# Mutating a nanobody against dTTP/UTP pyrophosphatase

The target was dTTP/UTP pyrophosphatase from *Thermosipho africanus*.

Target sequence: MKIILASKSPRRIELLKLLKIDFEVIPSNIDENISEKDPKLLAEKLSYLKAMSIKKDGVVLAADTVVTLDKEIFGKPRDYKDAFRMLKSLSGKWHTVITGVTIKFKDEVITFSEKTNVKFKNLSKELIEFYINTAKPFDKAGGYGIQELGSVLVEKIEGDYFNVVGLPISKVWDILWDRGMIDASKGEINK

Starting nanobody, numbered sequentially along the chain: QVQLVESGGGLVQAGGSLRLSCAASGRTISEYAVAWFRQAPGKEREFVAAVFWFEVGEYADSVKGRFTISRDNAKNTVFLQMNSLKPEDTAVYYCAANVRNYVSFRSEGYEYWGQGTQVTVSS

This is the structural model for those sequences.
């Protein structure tokens, strides 16, 4: 049974590669503008819609990541001004990153979410501007990604780091393993 | 520890409508998926519909466009609105739940079942 990653996110592609499993990438193409105010339900629902948009036979894995602080959902910045506003709002505070995950099998559909709390350092105006101009984080919820240059924004986290990147691969592994999607014989070393 | 009670079945003419209810007690179902299955005489129990806690429904191909599943978490109840009923929809309808975060299309995926409600569709 073929594993399909329903995402165009380079970070999710790289994360799934860490599991050393074969998979195909088929980007999902859904209208992500849905009316849901609860960040957990939003992430779960979007991951579900992405997975269901894939018509090819196989095991479909989809995810959606939401950044939230004080009940506000921080989407992808519309422009530079919006990215600056988002990063300034998060500066010096704990916020929550929630990734919804859906895995569609032939006989079942699994949806869950994972939360990770992230503490930003106090960010100077100069650092925020440098980050936006250099990293160009307009495709990322909350206006940042924790990897690469985004690492300098973060003081500490509580929870799964990979979840903040975009996919909680430890839990994804367990689900795939429990359903026989990982060929343990291919990991054997012949000596 | 979850009890499920179905209601709303009955006799209806082809083309008619019925609304089934699945009332849960013993535990809130707000965080779980709930499914409907049906069983006609001499046949195996088959998947009809399921609703996730985020209120999106899945449907068997045979009922898509005719049936609508929904939930009312305040009443701890799931509903199945059945429109354009056909004689082949005649069956005992069961609601089912599990305490896990998935929907299964097979009856073996569910721990908790109601006693069922009869739906009979006459020509």
């Amino acid at each position: 049974m073929k594993i399909i990653l329903a995402s165009k996110s380079p970070r999710r592609i790289e994360l799934l590669k860490l599991l050393k499993i074969d998979f195909e990438v088929i980007p999902s193409n859904i209208d992500e503008n849905i009316s849901e105010k609860d960040p957990k339900l939003l992430a779960e629902k979007l991951s579900y819609l992405k997975a269901m948009s894939i018509k090819k036979d196989g095991v479909v894995l989809a995810a959606d990541t939401v950044v939230t602080l004080d009940k506000e959902i921080f989407g992808k910045p519309r422009d530079y001004k919006d990215a600056f506003r988002m990063l300034k709002s998060l500066s010096g505070k704990w916020h929550t990153v929630i990734t919804g995950v859906t895995i569609k099998f032939k006989d079942e559909v699994i949806t869950f979410s994972e939360k990770t709390n992230v503490k930003f350092k106090n960010l100077s105006k100069e650092l925020i501007e440098f980050y936006i101009n250099t990293a160009k984080p307009f495709d990322k919820a909350g206006g940042y990604g924790i990897q690469e240059l985004g690492s300098v924004l973060v003081e500490k986290i509580e929870g799964d780091y990979f979840n903040v990147v975009g996919l909680p691969i430890s839990k994804v592994w367990d689900i795939l393993w429990d359903r026989g999607m990982i060929d343990a014989s291919k990991g054997e070393i012949n000596k | 520890q979850v009890q499920l009670v179905e209601s709303g079945g009955g006799l209806v003419q082809a083309g008619g409508s019925l609304r089934l209810s699945c009332a849960a007690s013993g535990r809130t179902i707000s965080e779980y998926a709930v499914a409907w299955f049906r069983q006609a005489p001499g046949k195996e129990r088959e998947f009809v519909a399921a609703v996730f806690w985020f209120e999106v429904g899945e449907y068997a191909d045979s009922v898509k466009g005719r049936f609508t599943i929904s939930r009312d978490n305040a009443k701890n109840t799931v509903f199945l609105q059945m429109n354009s009923l056909k004689p082949e929809d005649t069956a005992v309808y069961y609601c089912a739940a599990n305490v896990r975060n998935y929907v299964s299309f097979r009856s073996e995926g569910y721990e908790y079942w109601g006693q069922g409600t009869q739906v009979t569709v006459s020509s």

All structures and mutation effects described here were computed predictions about the binding interface, not measurements.

## 1. W53Y

W53Y, in the nanobody's CDR2 loop, was predicted to be deleterious. Tyrosine kept the hydrogen bond to target Glu44, added one to target Lys40 and touched nearby Leu41, but gave up tryptophan's contact with target Thr111. The larger ring's fit may have mattered more than extra polar bonding. The starting design remained the parent sequence.

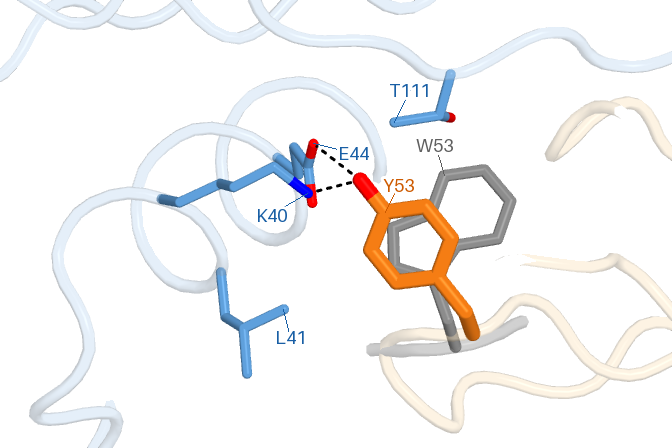
W53Y, with the old side chain in gray, the new one in orange and target Lys40, Leu41, Glu44 and Thr111 in blue. In every panel, a dashed line is a polar contact in that particular model; a bond that most other predictions lack is treated as absent in the text.

## 2. N101V/R106K

The CDR3 pair N101V/R106K was predicted to be strongly deleterious and was dropped. Val101 rested against target Phe112 but lacked the backbone hydrogen bond that Asn101 had made to target Thr111. Lys106 preserved the salt bridge to target Asp107. The missing backbone bond was the more obvious suspect, though neither mutation was tested alone.

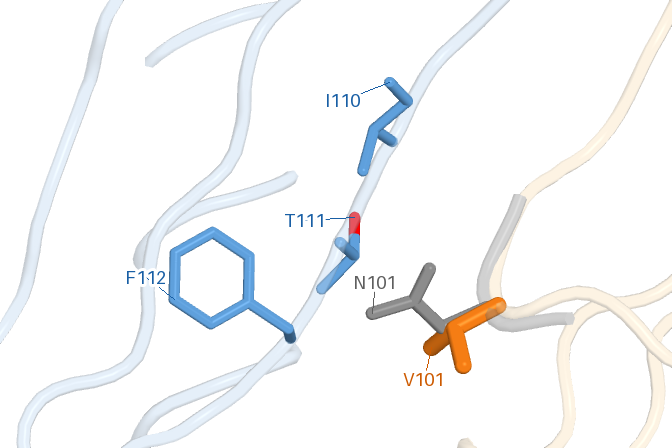
N101V beside target Ile110, Thr111 and Phe112.

## 3. S104K/R106N

For S104K/R106N, the predicted effect was deleterious. Where Ser104 had only grazed the target, lysine formed a salt bridge with its Glu108. Asn106, however, lost arginine's salt bridge to target Asp107 and hardly reached that residue. The new charge pair apparently did not make up for the old one, and the parent sequence stayed.

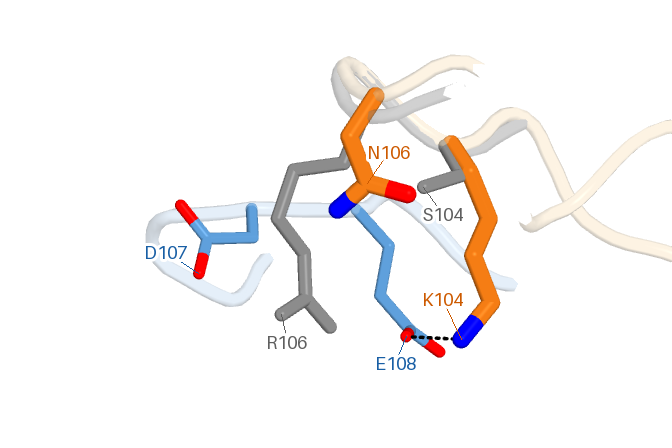
S104K/R106N with target Asp107 and Glu108.

## 4. W53Y/Y102F

Combining W53Y with Y102F was predicted to be deleterious, and neither was kept. Tyr53 again bonded to target Glu44 while losing target Thr111. Phe102 retained tyrosine's contact with target Ile110 and added target Glu108. Despite some extra packing elsewhere in CDR2, the result resembled W53Y alone, suggesting that its cost persisted.

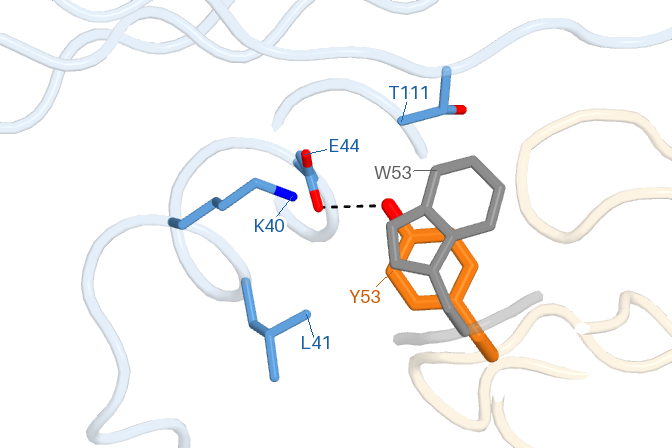
W53Y among target Lys40, Leu41, Glu44 and Thr111.

## 5. G57L/Y102F

G57L/Y102F was predicted to be deleterious and was set aside. Leu57 found no stable partner, while Phe102 again lay against target Glu108 and Ile110. Among several shifts elsewhere, binder Phe105 lost its backbone hydrogen bond to target Asp107, and binder Glu55 came near the similarly charged target Glu36. These indirect changes may have contributed.

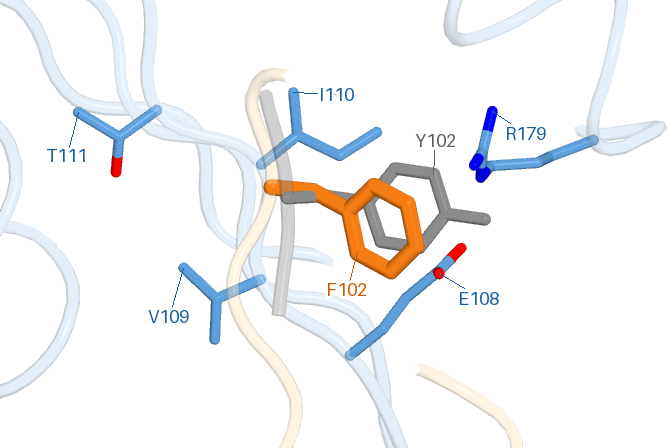
Y102F near target Glu108, Ile110 and Arg179.

## 6. R106F

On its own, R106F was predicted to be strongly deleterious. Phenylalanine still touched target Asp107, but an uncharged ring could not replace arginine's salt bridge. This single mutation gave the clearest sign that the acidic target loop favored a positive partner, and Arg106 was retained.

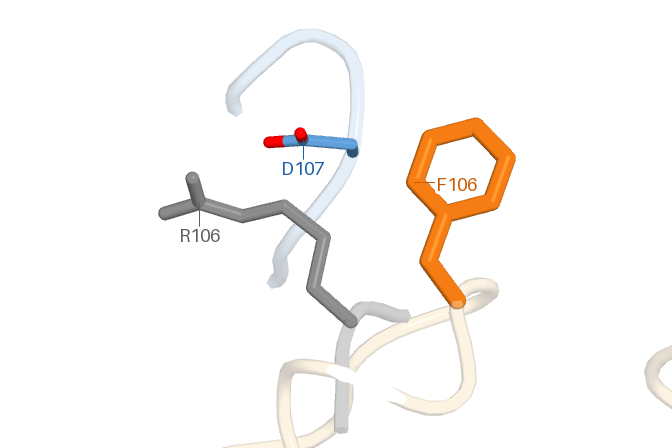
R106F next to target Asp107.

## 7. N101P/Y102R

N101P/Y102R was predicted to be beneficial and became the new parent sequence. Pro101 kept the backbone hydrogen bond to target Thr111 and set its ring against target Ile110. Arg102 formed a salt bridge with target Glu108. Neighboring binder Arg100 also paired with target Glu44, although this placed it near the target's positive Lys40.

Proline may have steadied the loop while the arginines matched an acidic surface. Together, the gains seemed to outweigh binder Phe105 losing its hold on target Asp107, but the credit could not be divided between the mutations.

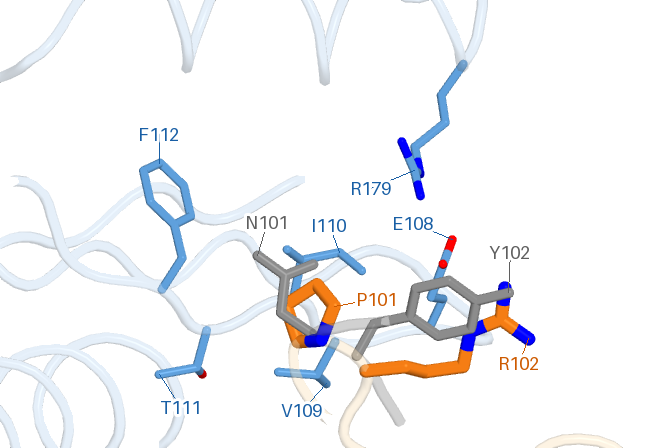
N101P/Y102R along target Glu108 through Phe112, with target Arg179.

## 8. E55D

Shortening an acidic side chain with E55D was predicted to be neutral. Glu55 had sat near the like charge of target Glu36, whereas Asp55 merely brushed target Lys45. Any relief from repulsion was apparently too small to matter, and the parent sequence kept Glu55.

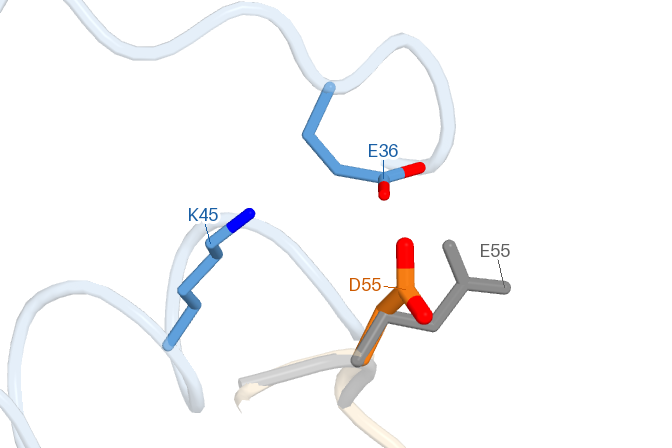
E55D with target Glu36 and Lys45.

## 9. E55V/E58D

A strongly deleterious effect was predicted for E55V/E58D, which was discarded. Val55 gained contact with target Tyr48, while the shorter Asp58 still hydrogen-bonded to that tyrosine but no longer packed against it. Binder Val56 also came away from target Lys45 and Tyr48. The pair probably loosened the fit of CDR2 on this helix.

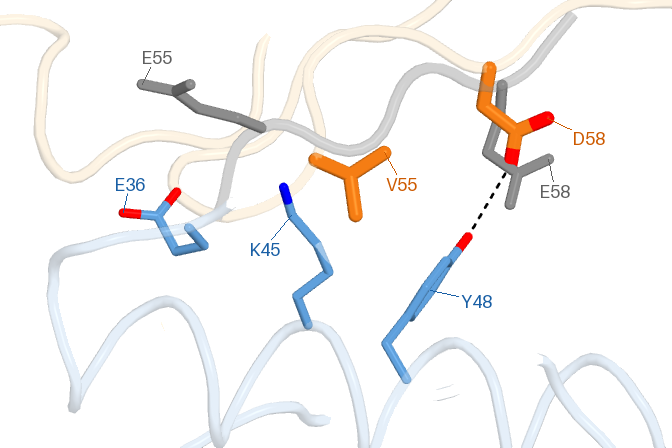
E55V/E58D near target Glu36, Lys45 and Tyr48.

## 10. V103L

V103L was predicted to be beneficial and was carried forward. Leucine preserved both the backbone hydrogen bond and the packing with target Val109, and also reached target Tyr48. Binder Ser104 gained a hydrogen bond to the backbone of target Asp107 as well. The larger hydrophobic side chain plausibly helped by spanning the target's strand and helix.

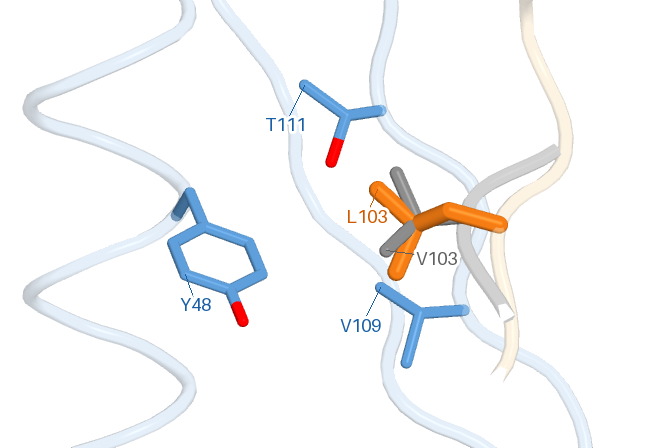
V103L among target Tyr48, Val109 and Thr111.

## 11. V56I/P101G

V56I/P101G was predicted to be strongly deleterious, leaving the parent sequence unchanged. Ile56 added contact with target Leu49. Gly101 kept the backbone bond to target Thr111 but had no ring to lay on target Ile110. Binder Arg100 also lost its salt bridge to target Glu44, and binder Leu103 left target Tyr48. A more flexible CDR3 could explain these losses, although V56I may have shared the blame.

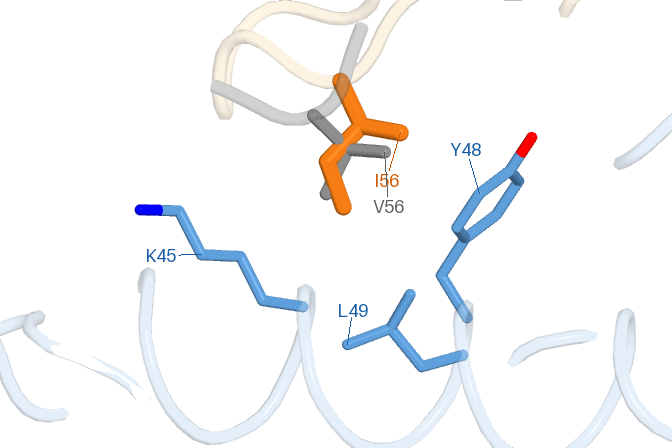
V56I facing target Lys45, Tyr48 and Leu49.

## 12. F52T/L103I

The variant F52T/L103I was predicted to be beneficial and took over as the parent sequence. Both new side chains maintained contact with target Tyr48, and Ile103 kept the backbone bond to target Val109 without packing against it. Binder Phe105 traded target Met52 for target Val109 and recovered its backbone bond to target Asp107. The smaller threonine and differently branched isoleucine may have let CDR3 settle along the strand, but their separate effects were unknown.

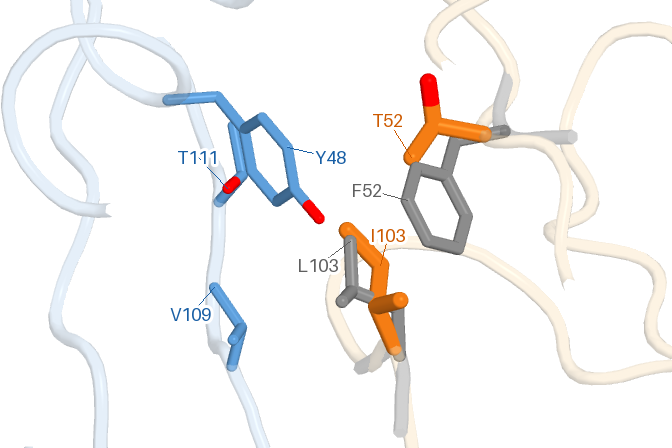
F52T/L103I with target Tyr48, Val109 and Thr111.

## 13. F54Y/I103S

For F54Y/I103S, the predicted effect was strongly deleterious, and the pair was rejected. The nanobody could not be placed reliably on the target, so there were no new contacts to interpret. In the parent sequence, Phe54 had nestled among target Leu41, Glu44, Lys45, Tyr48 and Thr111, and Ile103 had also touched Tyr48. Hydroxyl groups may have been poorly tolerated at either packed site.

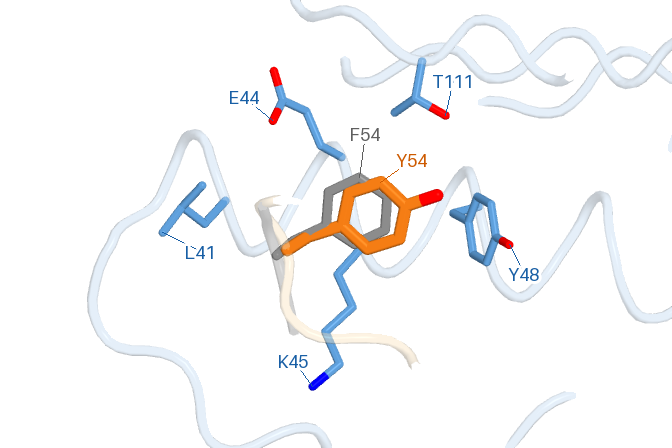
F54Y laid onto the parent's pose, with target Leu41, Glu44, Lys45, Tyr48 and Thr111.

## 14. F54M/F105P

F54M/F105P was predicted to be strongly deleterious and was not kept. With no dependable model of the complex, only chemistry offered clues. Methionine removed a well-surrounded aromatic ring. Proline removed another that had lain on target Asp107 and Val109, and its constrained backbone, which lacks an amide hydrogen, might have disrupted the bond to Asp107.

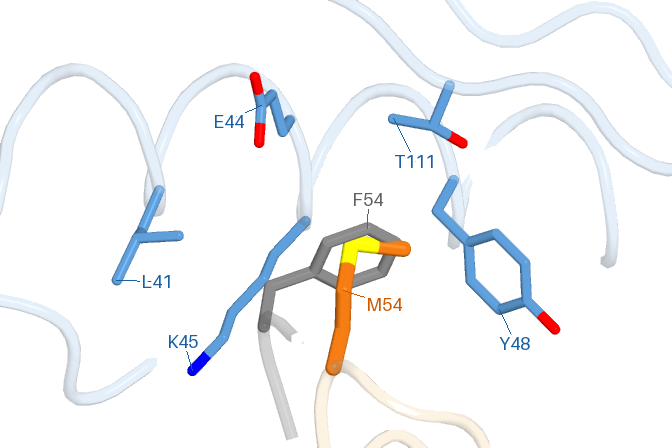
F54M with target Leu41, Glu44, Lys45, Tyr48 and Thr111.

## 15. V56F

Enlarging position 56 with V56F was predicted to be deleterious, so valine stayed. Phenylalanine touched the same target residues, Lys45, Tyr48 and Leu49. Meanwhile, binder Ile103 shifted its packing from target Tyr48 to target Val109. The extra bulk seemed to disturb the neighboring fit without reaching any new partner itself.

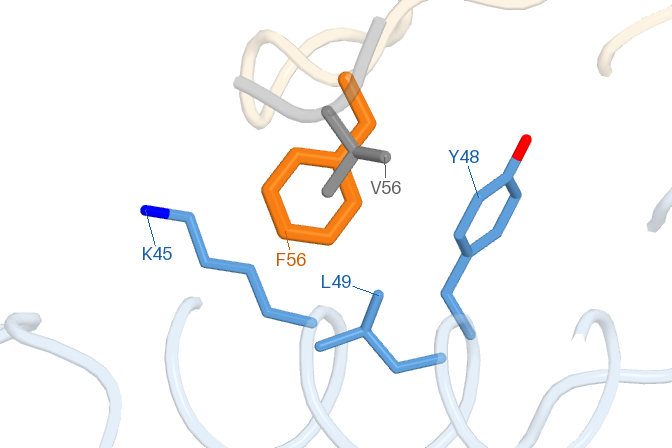
V56F beside target Lys45, Tyr48 and Leu49.

## 16. T52V/P101R

T52V/P101R was predicted to be strongly deleterious and was dropped. Val52 scarcely reached target Tyr48, and Arg101 lost both proline's packing on target Ile110 and its backbone bond to target Thr111. Arg101 did form a salt bridge with target Glu44, but binder Arg100 lost its own. The variant thus appeared to give up close contacts for no net gain in charge pairing.

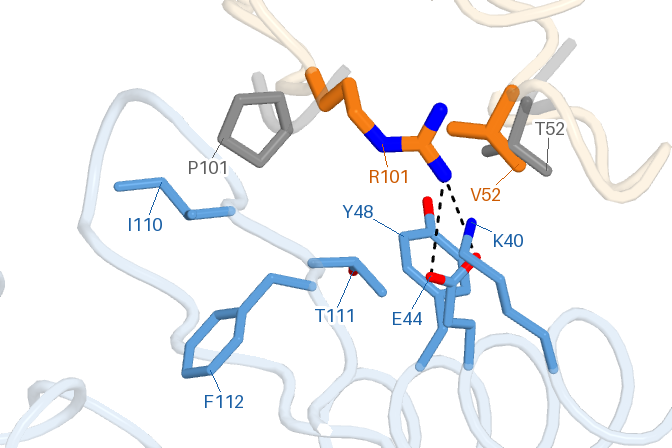
T52V/P101R with target Lys40, Glu44, Tyr48, Ile110 and Thr111.

## 17. S104N

The predicted effect of S104N was neutral. Serine had only skimmed target Asp107 and Glu108, while asparagine rested against the latter. That modest contact apparently added little, and the parent sequence kept Ser104.

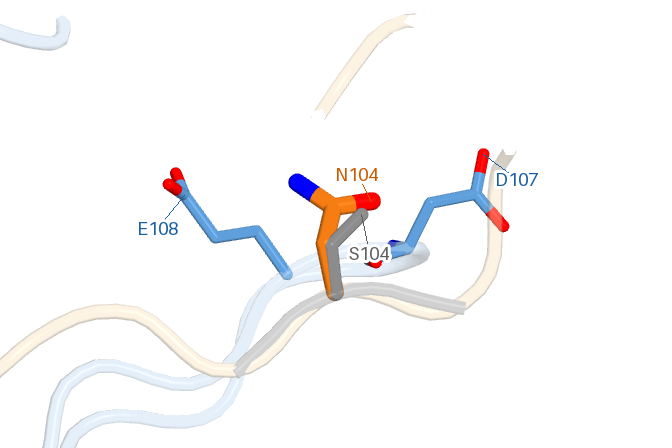
S104N near target Asp107 and Glu108.

## What the predictions favored

The best design was variant 12, carrying F52T/N101P/Y102R/V103I relative to the start. Together, these mutations were predicted to be strongly beneficial, and the interface was modelled with confidence.

Final sequence: QVQLVESGGGLVQAGGSLRLSCAASGRTISEYAVAWFRQAPGKEREFVAAVTWFEVGEYADSVKGRFTISRDNAKNTVFLQMNSLKPEDTAVYYCAANVRPRISFRSEGYEYWGQGTQVTVSS

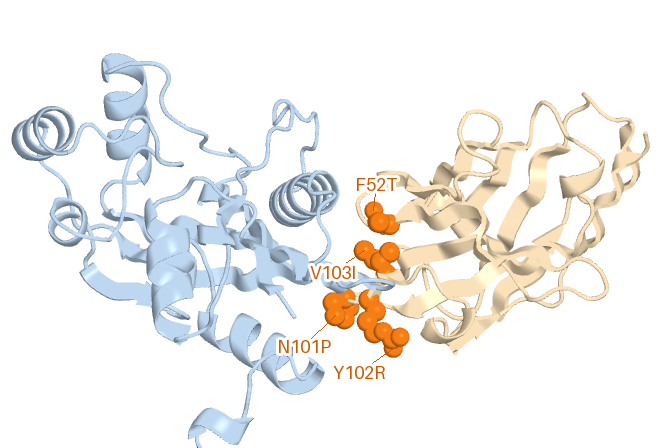
The final complex, with the target in pale blue, the binder in pale orange and side chains that differ from the start as orange spheres.

On the target helix around Glu44 and Tyr48, the predictions favored close packing by CDR2. That meant aromatic binder residues Trp53 and Phe54, compact Thr52 and Val56, and a Glu58 long enough both to hydrogen-bond to the target tyrosine and to lie against it.

Along the target strand and adjoining loop, they favored backbone hydrogen bonds from binder Pro101, Ile103 and Phe105 to target Thr111, Val109 and Asp107, respectively. Position 103 did best with a hydrophobic side chain large enough to reach target Tyr48. Positive charges completed the fit, with binder Arg100, Arg102 and Arg106 meeting target Glu44, Glu108 and Asp107.

The clearest things to avoid were an uncharged residue at binder position 106, tyrosine at 53 and a bulky ring at 56. Paired mutations also argued, less directly, against replacing Phe54, Pro101 or Phe105, shortening Glu58, or making position 103 polar.